The surface that the binder came to cover on small ribosomal subunit protein uS3 from Staphylococcus aureus was mostly helical. It combined leucines and aromatic side chains with acidic and basic ones, and extended onto neighboring strands and loops.

The target sequence was: MGQKINPIGLRVGIIRDWEAKWYAEKDFASLLHEDLKIRKFIDNELKEASVSHVEIERAANRINIAIHTGKPGMVIGKGGSEIEKLRNKLNALTDKKVHINVIEIKKVDLDARLVAENIARQLENRASFRRVQKQAITRAMKLGAKGIKTQVSGRLGGADIARAEQYSEGTVPLHTLRADIDYAHAEADTTYGKLGVKVWIYRGEVLPTKNTSGGGK

The starting design, a 90-residue minibinder, was: PSLEELLEDEDFYKELFRFFREKFFGPDGGGGEYSDPRELTFDAFLRIMREFLRRKKGMDVDFDKIDSYLLYEMLRTTWEHIRRFLVRMQ

A model of the two together, with the target as the first chain:
Amino acid sequence: MGQKINPIGLRVGIIRDWEAKWYAEKDFASLLHEDLKIRKFIDNELKEASVSHVEIERAANRINIAIHTGKPGMVIGKGGSEIEKLRNKLNALTDKKVHINVIEIKKVDLDARLVAENIARQLENRASFRRVQKQAITRAMKLGAKGIKTQVSGRLGGADIARAEQYSEGTVPLHTLRADIDYAHAEADTTYGKLGVKVWIYRGEVLPTKNTSGGGK
Amino acid sequence: PSLEELLEDEDFYKELFRFFREKFFGPDGGGGEYSDPRELTFDAFLRIMREFLRRKKGMDVDFDKIDSYLLYEMLRTTWEHIRRFLVRMQ
């Protein structure tokens, strides 16, 4: 009974000293580098599929990738043809087995990346930079956002001098480590140059939700 | 080299992690400038990253002027990994 009082403590004492020094330096760089390669590849391959974010979970010799998208049909393709192509390409980037899940984003107007990309695409089509920001704010607040801030920067309306304009509604507490602020940055390629778009959405305190999971489907 | 090129170099991340480790634990583990890696905000990460680039790479990067979503995602991913690993070392 006494020998097993703290098996975690024994492993932590010996393993933490060795693995913390060795694992923190060696495994950190390798894992981060691989993660960034995967994220860069997915961003390039799925430019038009309204991908909000990618979650990477690692197990022994396996990488589980969850792709959160507003257009899951574009990621999956007819009969799963597009997602199978993507999986094969990702398996070529790593020596680990890659599995891909597609997760639908139902409230796209509460997703900071999707809102920022939508604003950027409208700006490329010469929409009013004031109107598109105010409309994005209205849609987010209607869906229950606690706060939203938008900012567009660059040669707004084709002006000679670059400037930034921002709009906000509600509360956006910017100095928190919690995952309750959804932030994204997007670019609009206009005839006058690039415009920057920034979106902050505060959805309130994040509470654990039941896994009602499309992942079981 | 540009920031994008540095972020594709695995050895860069080793140097970067050591800099953050020293900020939180000191050069010998006896205590650093910051006390709790769980309180490492993304803004604080960018300030320390800017200091690292200036002191160790001779670069002064204004992160408010970065307009690339891919570069922003690389920085956010780096921050999340550094924060996780520093917390595990605690």

No assay was run: every structure, contact and binding outcome here was a computed prediction.

The first mutant was F17W+M74V+R88V, with one mutation in binder helix 2 and two in helix 4. The starting design could not be placed reliably on the target, so the old residues had no assignable partners. When it came to these mutations, predicted binding probably got worse. The placement stayed uncertain, leaving no contacts to explain the result, and the starting design was kept.

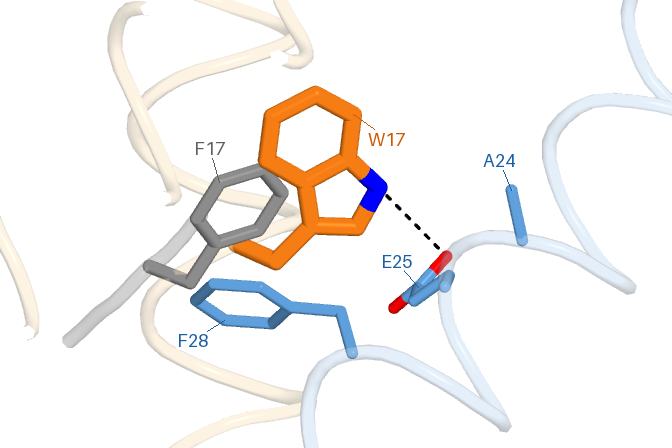
F17W is shown with the old side chain in gray, the new one in orange, and target Ala24, Glu25 and Phe28 in blue. Here and below, any dashes link polar atoms that lie close in one sampled model; only those that persist from model to model count as bonds in the text.

R21Y+R38L+E39F replaced three charged residues, one in helix 2 and two in the following loop, none with known contacts. The binder with these aromatic and aliphatic side chains probably underperformed the starting design in the prediction. The added hydrophobic surface produced no dependable binding mode, and the mutations were dropped.

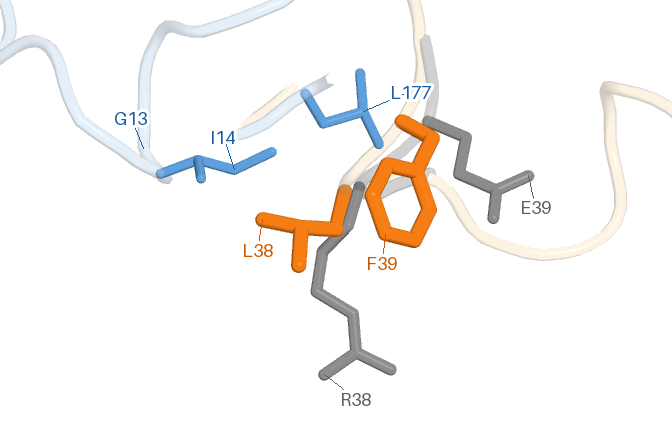
E39F and R38L are shown near target Gly13, Ile14 and Leu177, with the old binder laid onto the new pose.

E10H+R38Y+T78F put rings into helix 2, the loop and helix 4, again at positions with no established partners. Incorporating them was predicted to reduce affinity, though with some doubt. This mutant also lacked a settled position on the target, so no single mutation could be blamed, and none was retained.

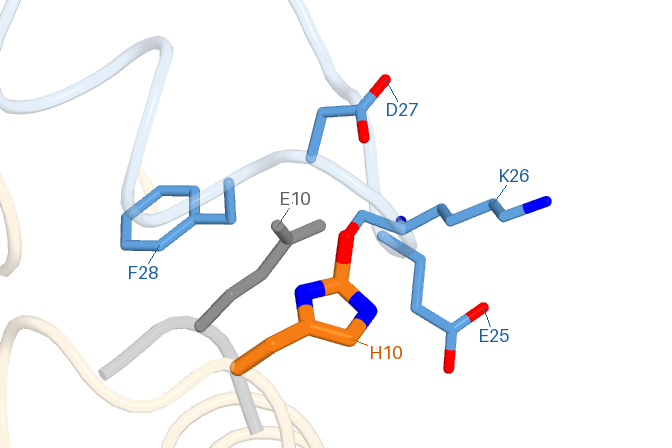
E10H is shown near target Glu25, Lys26, Asp27 and Phe28, with the old binder superimposed on the new pose.

T77E exchanged a small helix 4 threonine, whose contacts were unknown, for a longer, negatively charged side chain. When it came to T77E, modelled binding probably got worse than that of the starting design. No trustworthy interface emerged to show why, and Thr77 stayed.

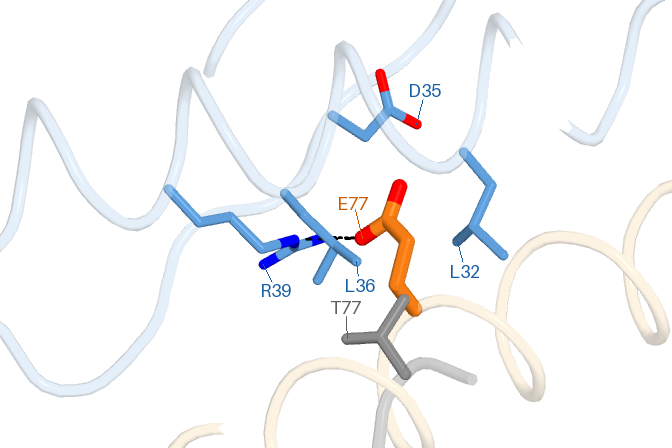
T77E is shown with target Leu32, Asp35, Leu36 and Arg39.

R38V swapped the loop arginine, which had no defined partner, for a short branched hydrophobe. The binder with R38V was predicted to roughly match the starting design. Its placement remained unresolved, and the charge seemed to matter little in this background. The starting design remained the best design so far.

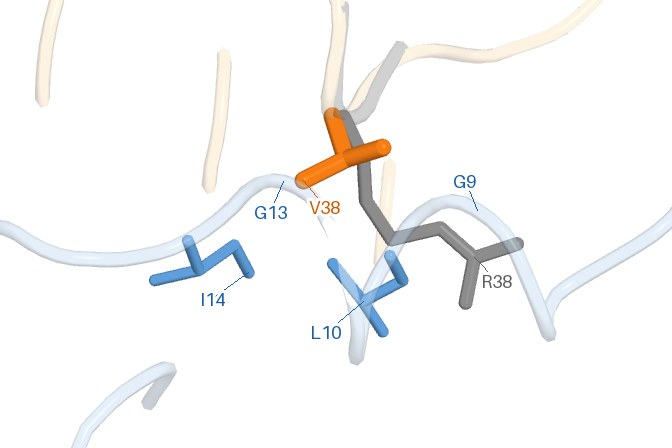
R38V is shown near target Gly9, Leu10, Gly13 and Ile14, with the old binder overlaid on the new pose.

Y13L+D67E+E73R made a helix 2 aromatic residue aliphatic, lengthened an acid in the loop before helix 4, and reversed a charge in that helix. None of the old residues had assignable contacts. Incorporating the three mutations boosted predicted affinity, and all were carried forward.

The binder now had a well-defined position. Its Leu13 rested against target Ala29, Leu32 and His33, and its Glu67 formed a salt bridge with target Lys198. Binder Arg73 lay near target Arg39 and Arg113, where like charges would ordinarily repel. Leucine may have fitted the helical surface better than the bulkier tyrosine, and glutamate's extra reach may have helped, but the contributions could not be separated.

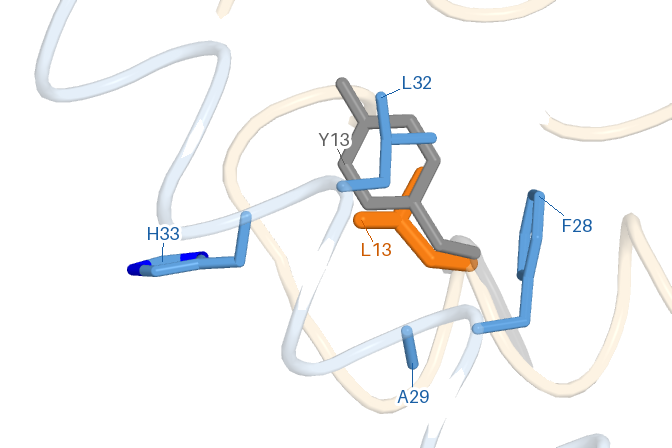
Y13L is shown with target Phe28, Ala29, Leu32 and His33, with the old binder laid onto the new pose.

M89L altered the end of helix 4, where methionine touched target Lys21 and Ala24. When it came to M89L, predicted binding probably fell below that of the best design so far. Leucine kept the contact with Lys21 but lost Ala24, perhaps because a branched side chain reaches less far than flexible methionine. New contacts elsewhere, with target Trp18 and Ala179, apparently did not compensate, and Met89 was kept.

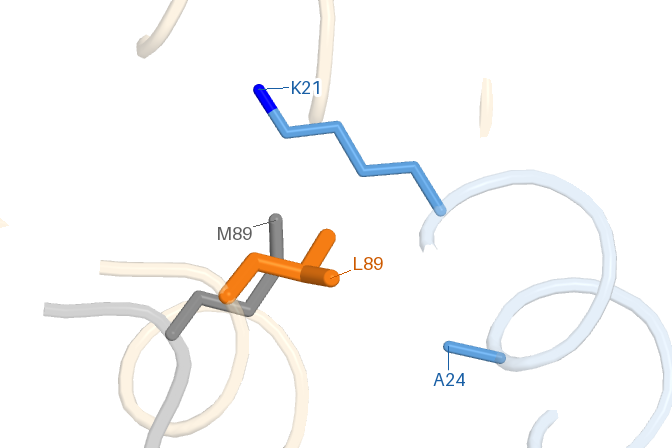
M89L is shown beside target Lys21 and Ala24.

H81Y changed a helix 4 histidine that lay against target Phe28, Leu31, Leu32 and Asp35 and hydrogen-bonded to that aspartate. The binder with H81Y was predicted to outbind the best design so far by a wide margin, and took its place.

Tyrosine touched the same residues and also hydrogen-bonded to Asp35, while the binder shifted and its Phe85 lost contact with target Leu31. The list of partners therefore did not explain the gain. Plausibly, the larger, less polar ring covered the hydrophobic patch better while its hydroxyl still satisfied the acid at the edge.

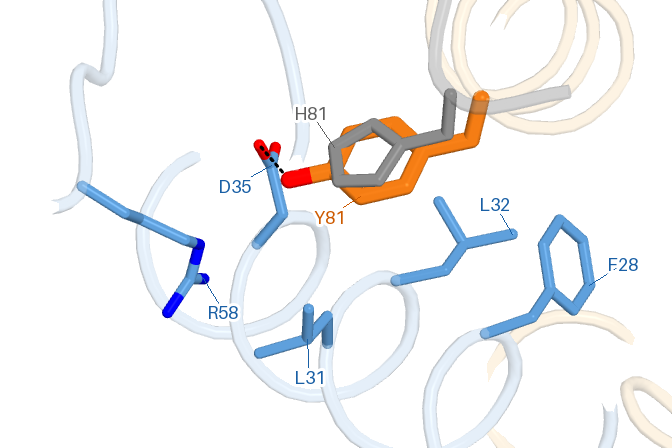
H81Y is shown with target Phe28, Leu31, Leu32, Asp35 and Arg58.

E39N neutralized a binder loop glutamate that had no consistent contact with the target. Incorporating E39N slightly boosted computed affinity, and it was carried forward. Asparagine found no regular partner either, so any benefit was presumably indirect, through loop conformation or overall charge.

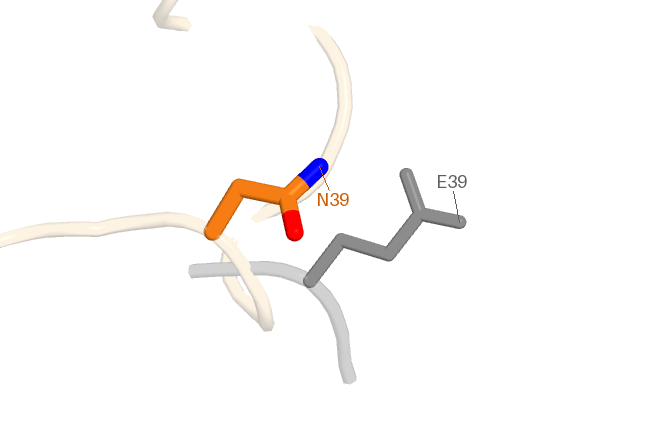
E39N is shown with no target residue close enough to be drawn.

T77V replaced a hydroxyl with a methyl group in helix 4, where threonine leaned on target Leu36. When it came to T77V, predicted binding got worse. Valine touched both Leu36 and target Arg39, and the binder moved: helix 2 lost contacts with target Glu25 while gaining others with Ser30 and Leu32. A small, neutral but polar residue may have suited this boundary between hydrophobic and charged surface, a reading also compatible with the earlier T77E result. Thr77 was retained.

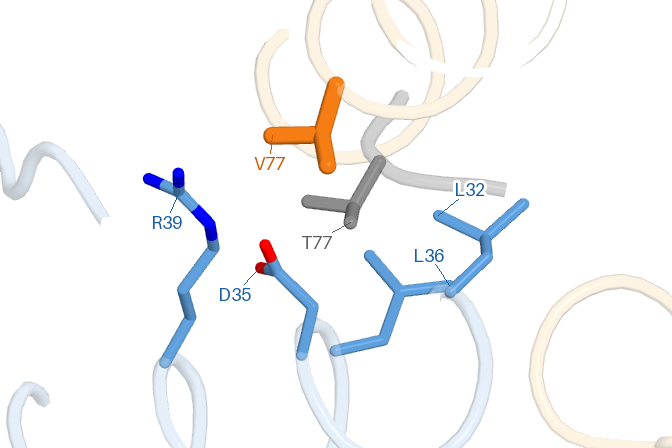
T77V is shown with target Leu32, Asp35, Leu36 and Arg39.

L13Q+R73E made position 13 polar and restored the original glutamate at 73. Binder Leu13 had touched target Ala29, Leu32 and His33, while Arg73 by then formed a salt bridge with target Asp43, though it still lay near target Arg113. The binder with this pair was predicted to underperform the best design so far, and was set aside.

Gln13 kept the same neighbors, Glu73 only grazed target Arg39, and in the shifted complex binder Tyr69 came away from target His185. Placing an amide against a largely nonpolar patch and losing the salt bridge were both plausible costs, but neither was tested alone.

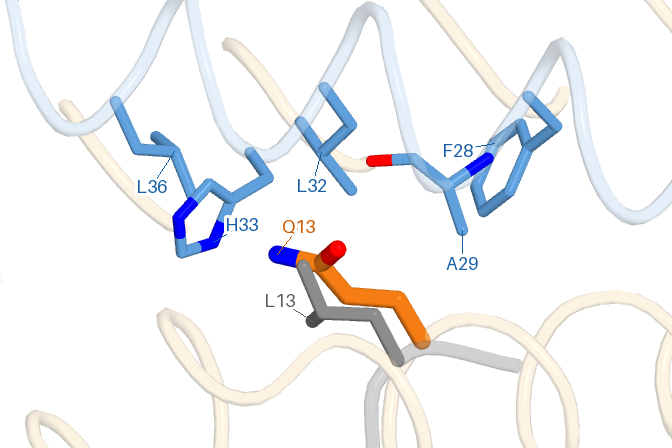
L13Q is shown with target Phe28, Ala29, Leu32, His33 and Leu36.

Y72Q+Y81T+F85M replaced three aromatic residues in helix 4. Tyr72 had touched target Tyr183, Tyr81 had covered the patch around target Leu32 and bonded to Asp35, and Phe85 had met target Asp27 and Phe28. Incorporating these mutations sharply reduced predicted affinity, and the binder could no longer be placed reliably. The rings likely supplied much of the packing as a group, although their individual shares were unknown. All three were kept.

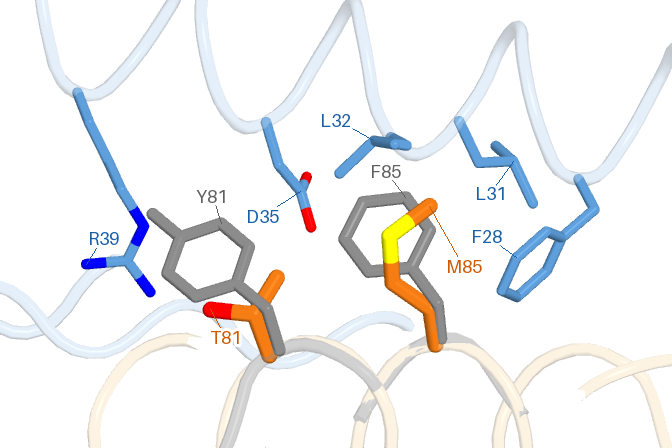
F85M and Y81T are shown with target Phe28, Leu31, Leu32, Asp35 and Arg39, with the old binder superimposed on the new pose.

K14L removed a charge from helix 2, where lysine lay against target Glu25 and Ala29. When it came to K14L, modelled binding stayed about where it was. Leucine touched only Glu25, while elsewhere target Arg178 gained both a salt bridge with binder Asp43 and a like-charged neighbor in binder Arg47. Lys14 had made no salt bridge, which may explain why its charge was dispensable. The mutation was not adopted.

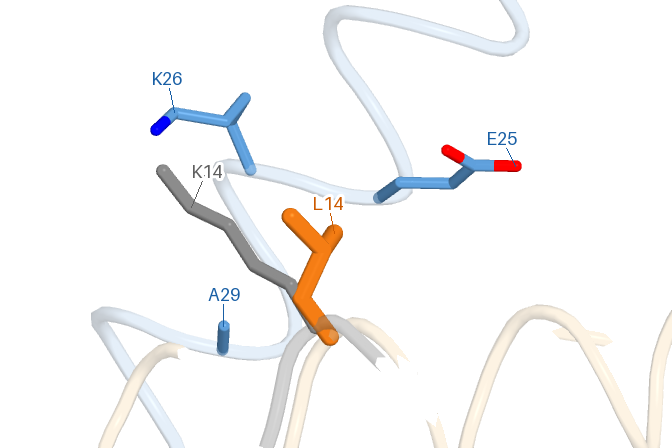
K14L is shown beside target Glu25, Lys26 and Ala29.

Y81F removed the hydroxyl from the tyrosine that contacted target Phe28, Leu31 and Leu32 and hydrogen-bonded to Asp35. The binder with Y81F underperformed the best design so far in predicted binding. Phenylalanine preserved the packing but lost the hydrogen bond, and the binder shifted, its Glu8 and Leu13 losing contacts with target His33. Histidine had offered the bond and phenylalanine the six-membered ring, so the position seemed to favor having both. Tyr81 stayed.

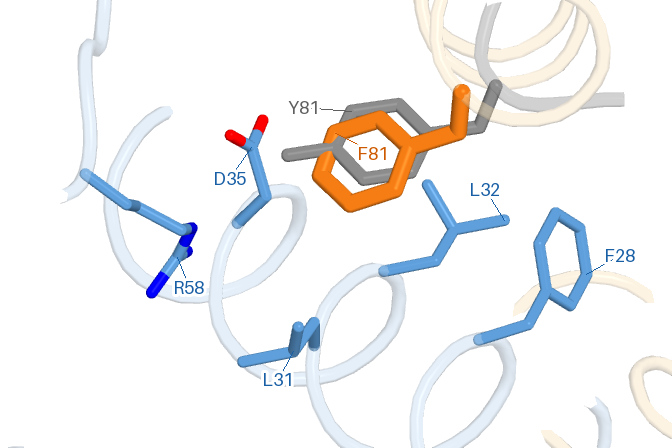
Y81F is shown with target Phe28, Leu31, Leu32, Asp35 and Arg58.

R18K exchanged one positive residue for another in helix 2, where arginine lay against target Glu25 and formed a salt bridge with it. Incorporating R18K reduced expected affinity. Lysine scarcely reached Glu25, and the salt bridge between binder Arg73 and target Asp43 also disappeared. Arginine's length and broad guanidinium group probably mattered beyond charge alone, and Arg18 was retained.

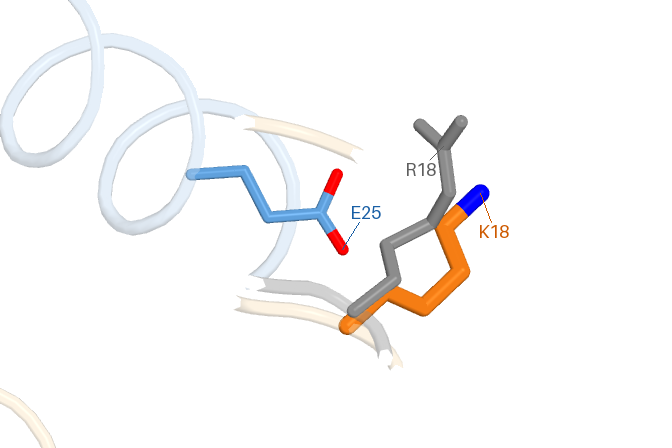
R18K is shown beside target Glu25.

D43E+I66F enlarged two binder residues: Asp43 in helix 3, which brushed target Leu177, and Ile66 in a loop, which brushed target His185. When it came to this pair, predicted binding got slightly better, and both were carried forward. Glu43 still only skimmed Leu177, and Phe66 had no persistent target partner, so their own contacts did not explain the gain. It may have come from an adjustment of helix 2, where binder Glu10 gained a hydrogen bond to target Ser30 and Phe17 moved from target Glu25 onto Ala29 and Leu32. The same changes had accompanied the unfavorable T77V, however, so they were no guarantee of improvement.

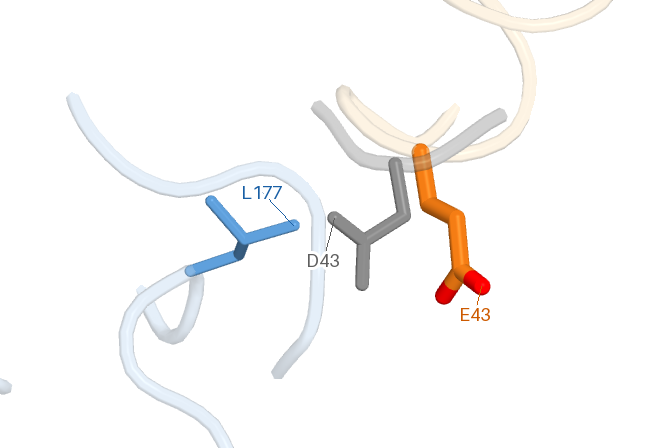
D43E is shown near target Leu177.

The best design overall carried Y13L+E39N+D43E+I66F+D67E+E73R+H81Y. It had a confidently modelled interface and was predicted to bind far better than the start.

Its sequence was: PSLEELLEDEDFLKELFRFFREKFFGPDGGGGEYSDPRNLTFEAFLRIMREFLRRKKGMDVDFDKFESYLLYRMLRTTWEYIRRFLVRMQ

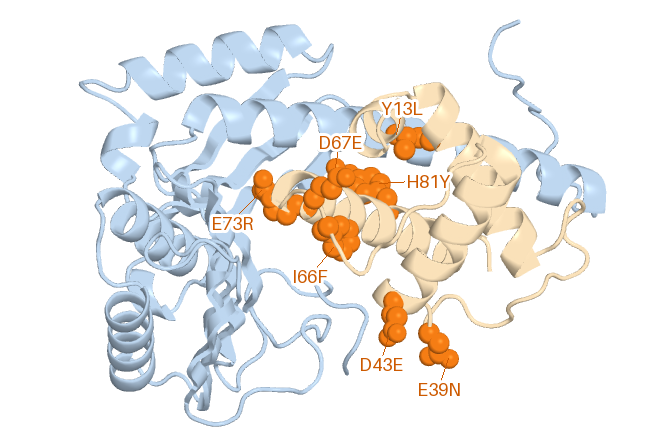
The whole final complex is shown with the target in pale blue, the binder in pale orange, and side chains that differ from the start as orange spheres.

Taken together, the predictions favored a binder that laid helices 2 and 4 over target Phe28, Leu31, Leu32 and Leu36. The clearest preference was for tyrosine at binder position 81, with its ring on the leucines and a hydrogen bond to target Asp35. Binder Leu13, Phe17, Met74 and Phe85 supplied the surrounding nonpolar packing, alongside small threonines at 77 and 78. Binder Tyr69 and Tyr72 extended the interface to the target strand from Tyr183 to His185, and Phe42 covered target Leu177, although most of these packing residues were never varied alone.

At the rim, the predictions favored arginine at binder position 18, which joined Arg21 in pairing with target Glu25, while binder Glu8 and Glu10 engaged target Lys40 and Ser30, respectively. Position 14 tolerated either lysine or leucine. The changes to avoid, as modelled, were stripping the aromatic rings from helix 4, removing the Tyr81 hydroxyl, shortening Arg18 to lysine, putting valine at 77, and combining Gln13 with Glu73; glutamate at 77 and leucine at 89 were probably unfavorable too.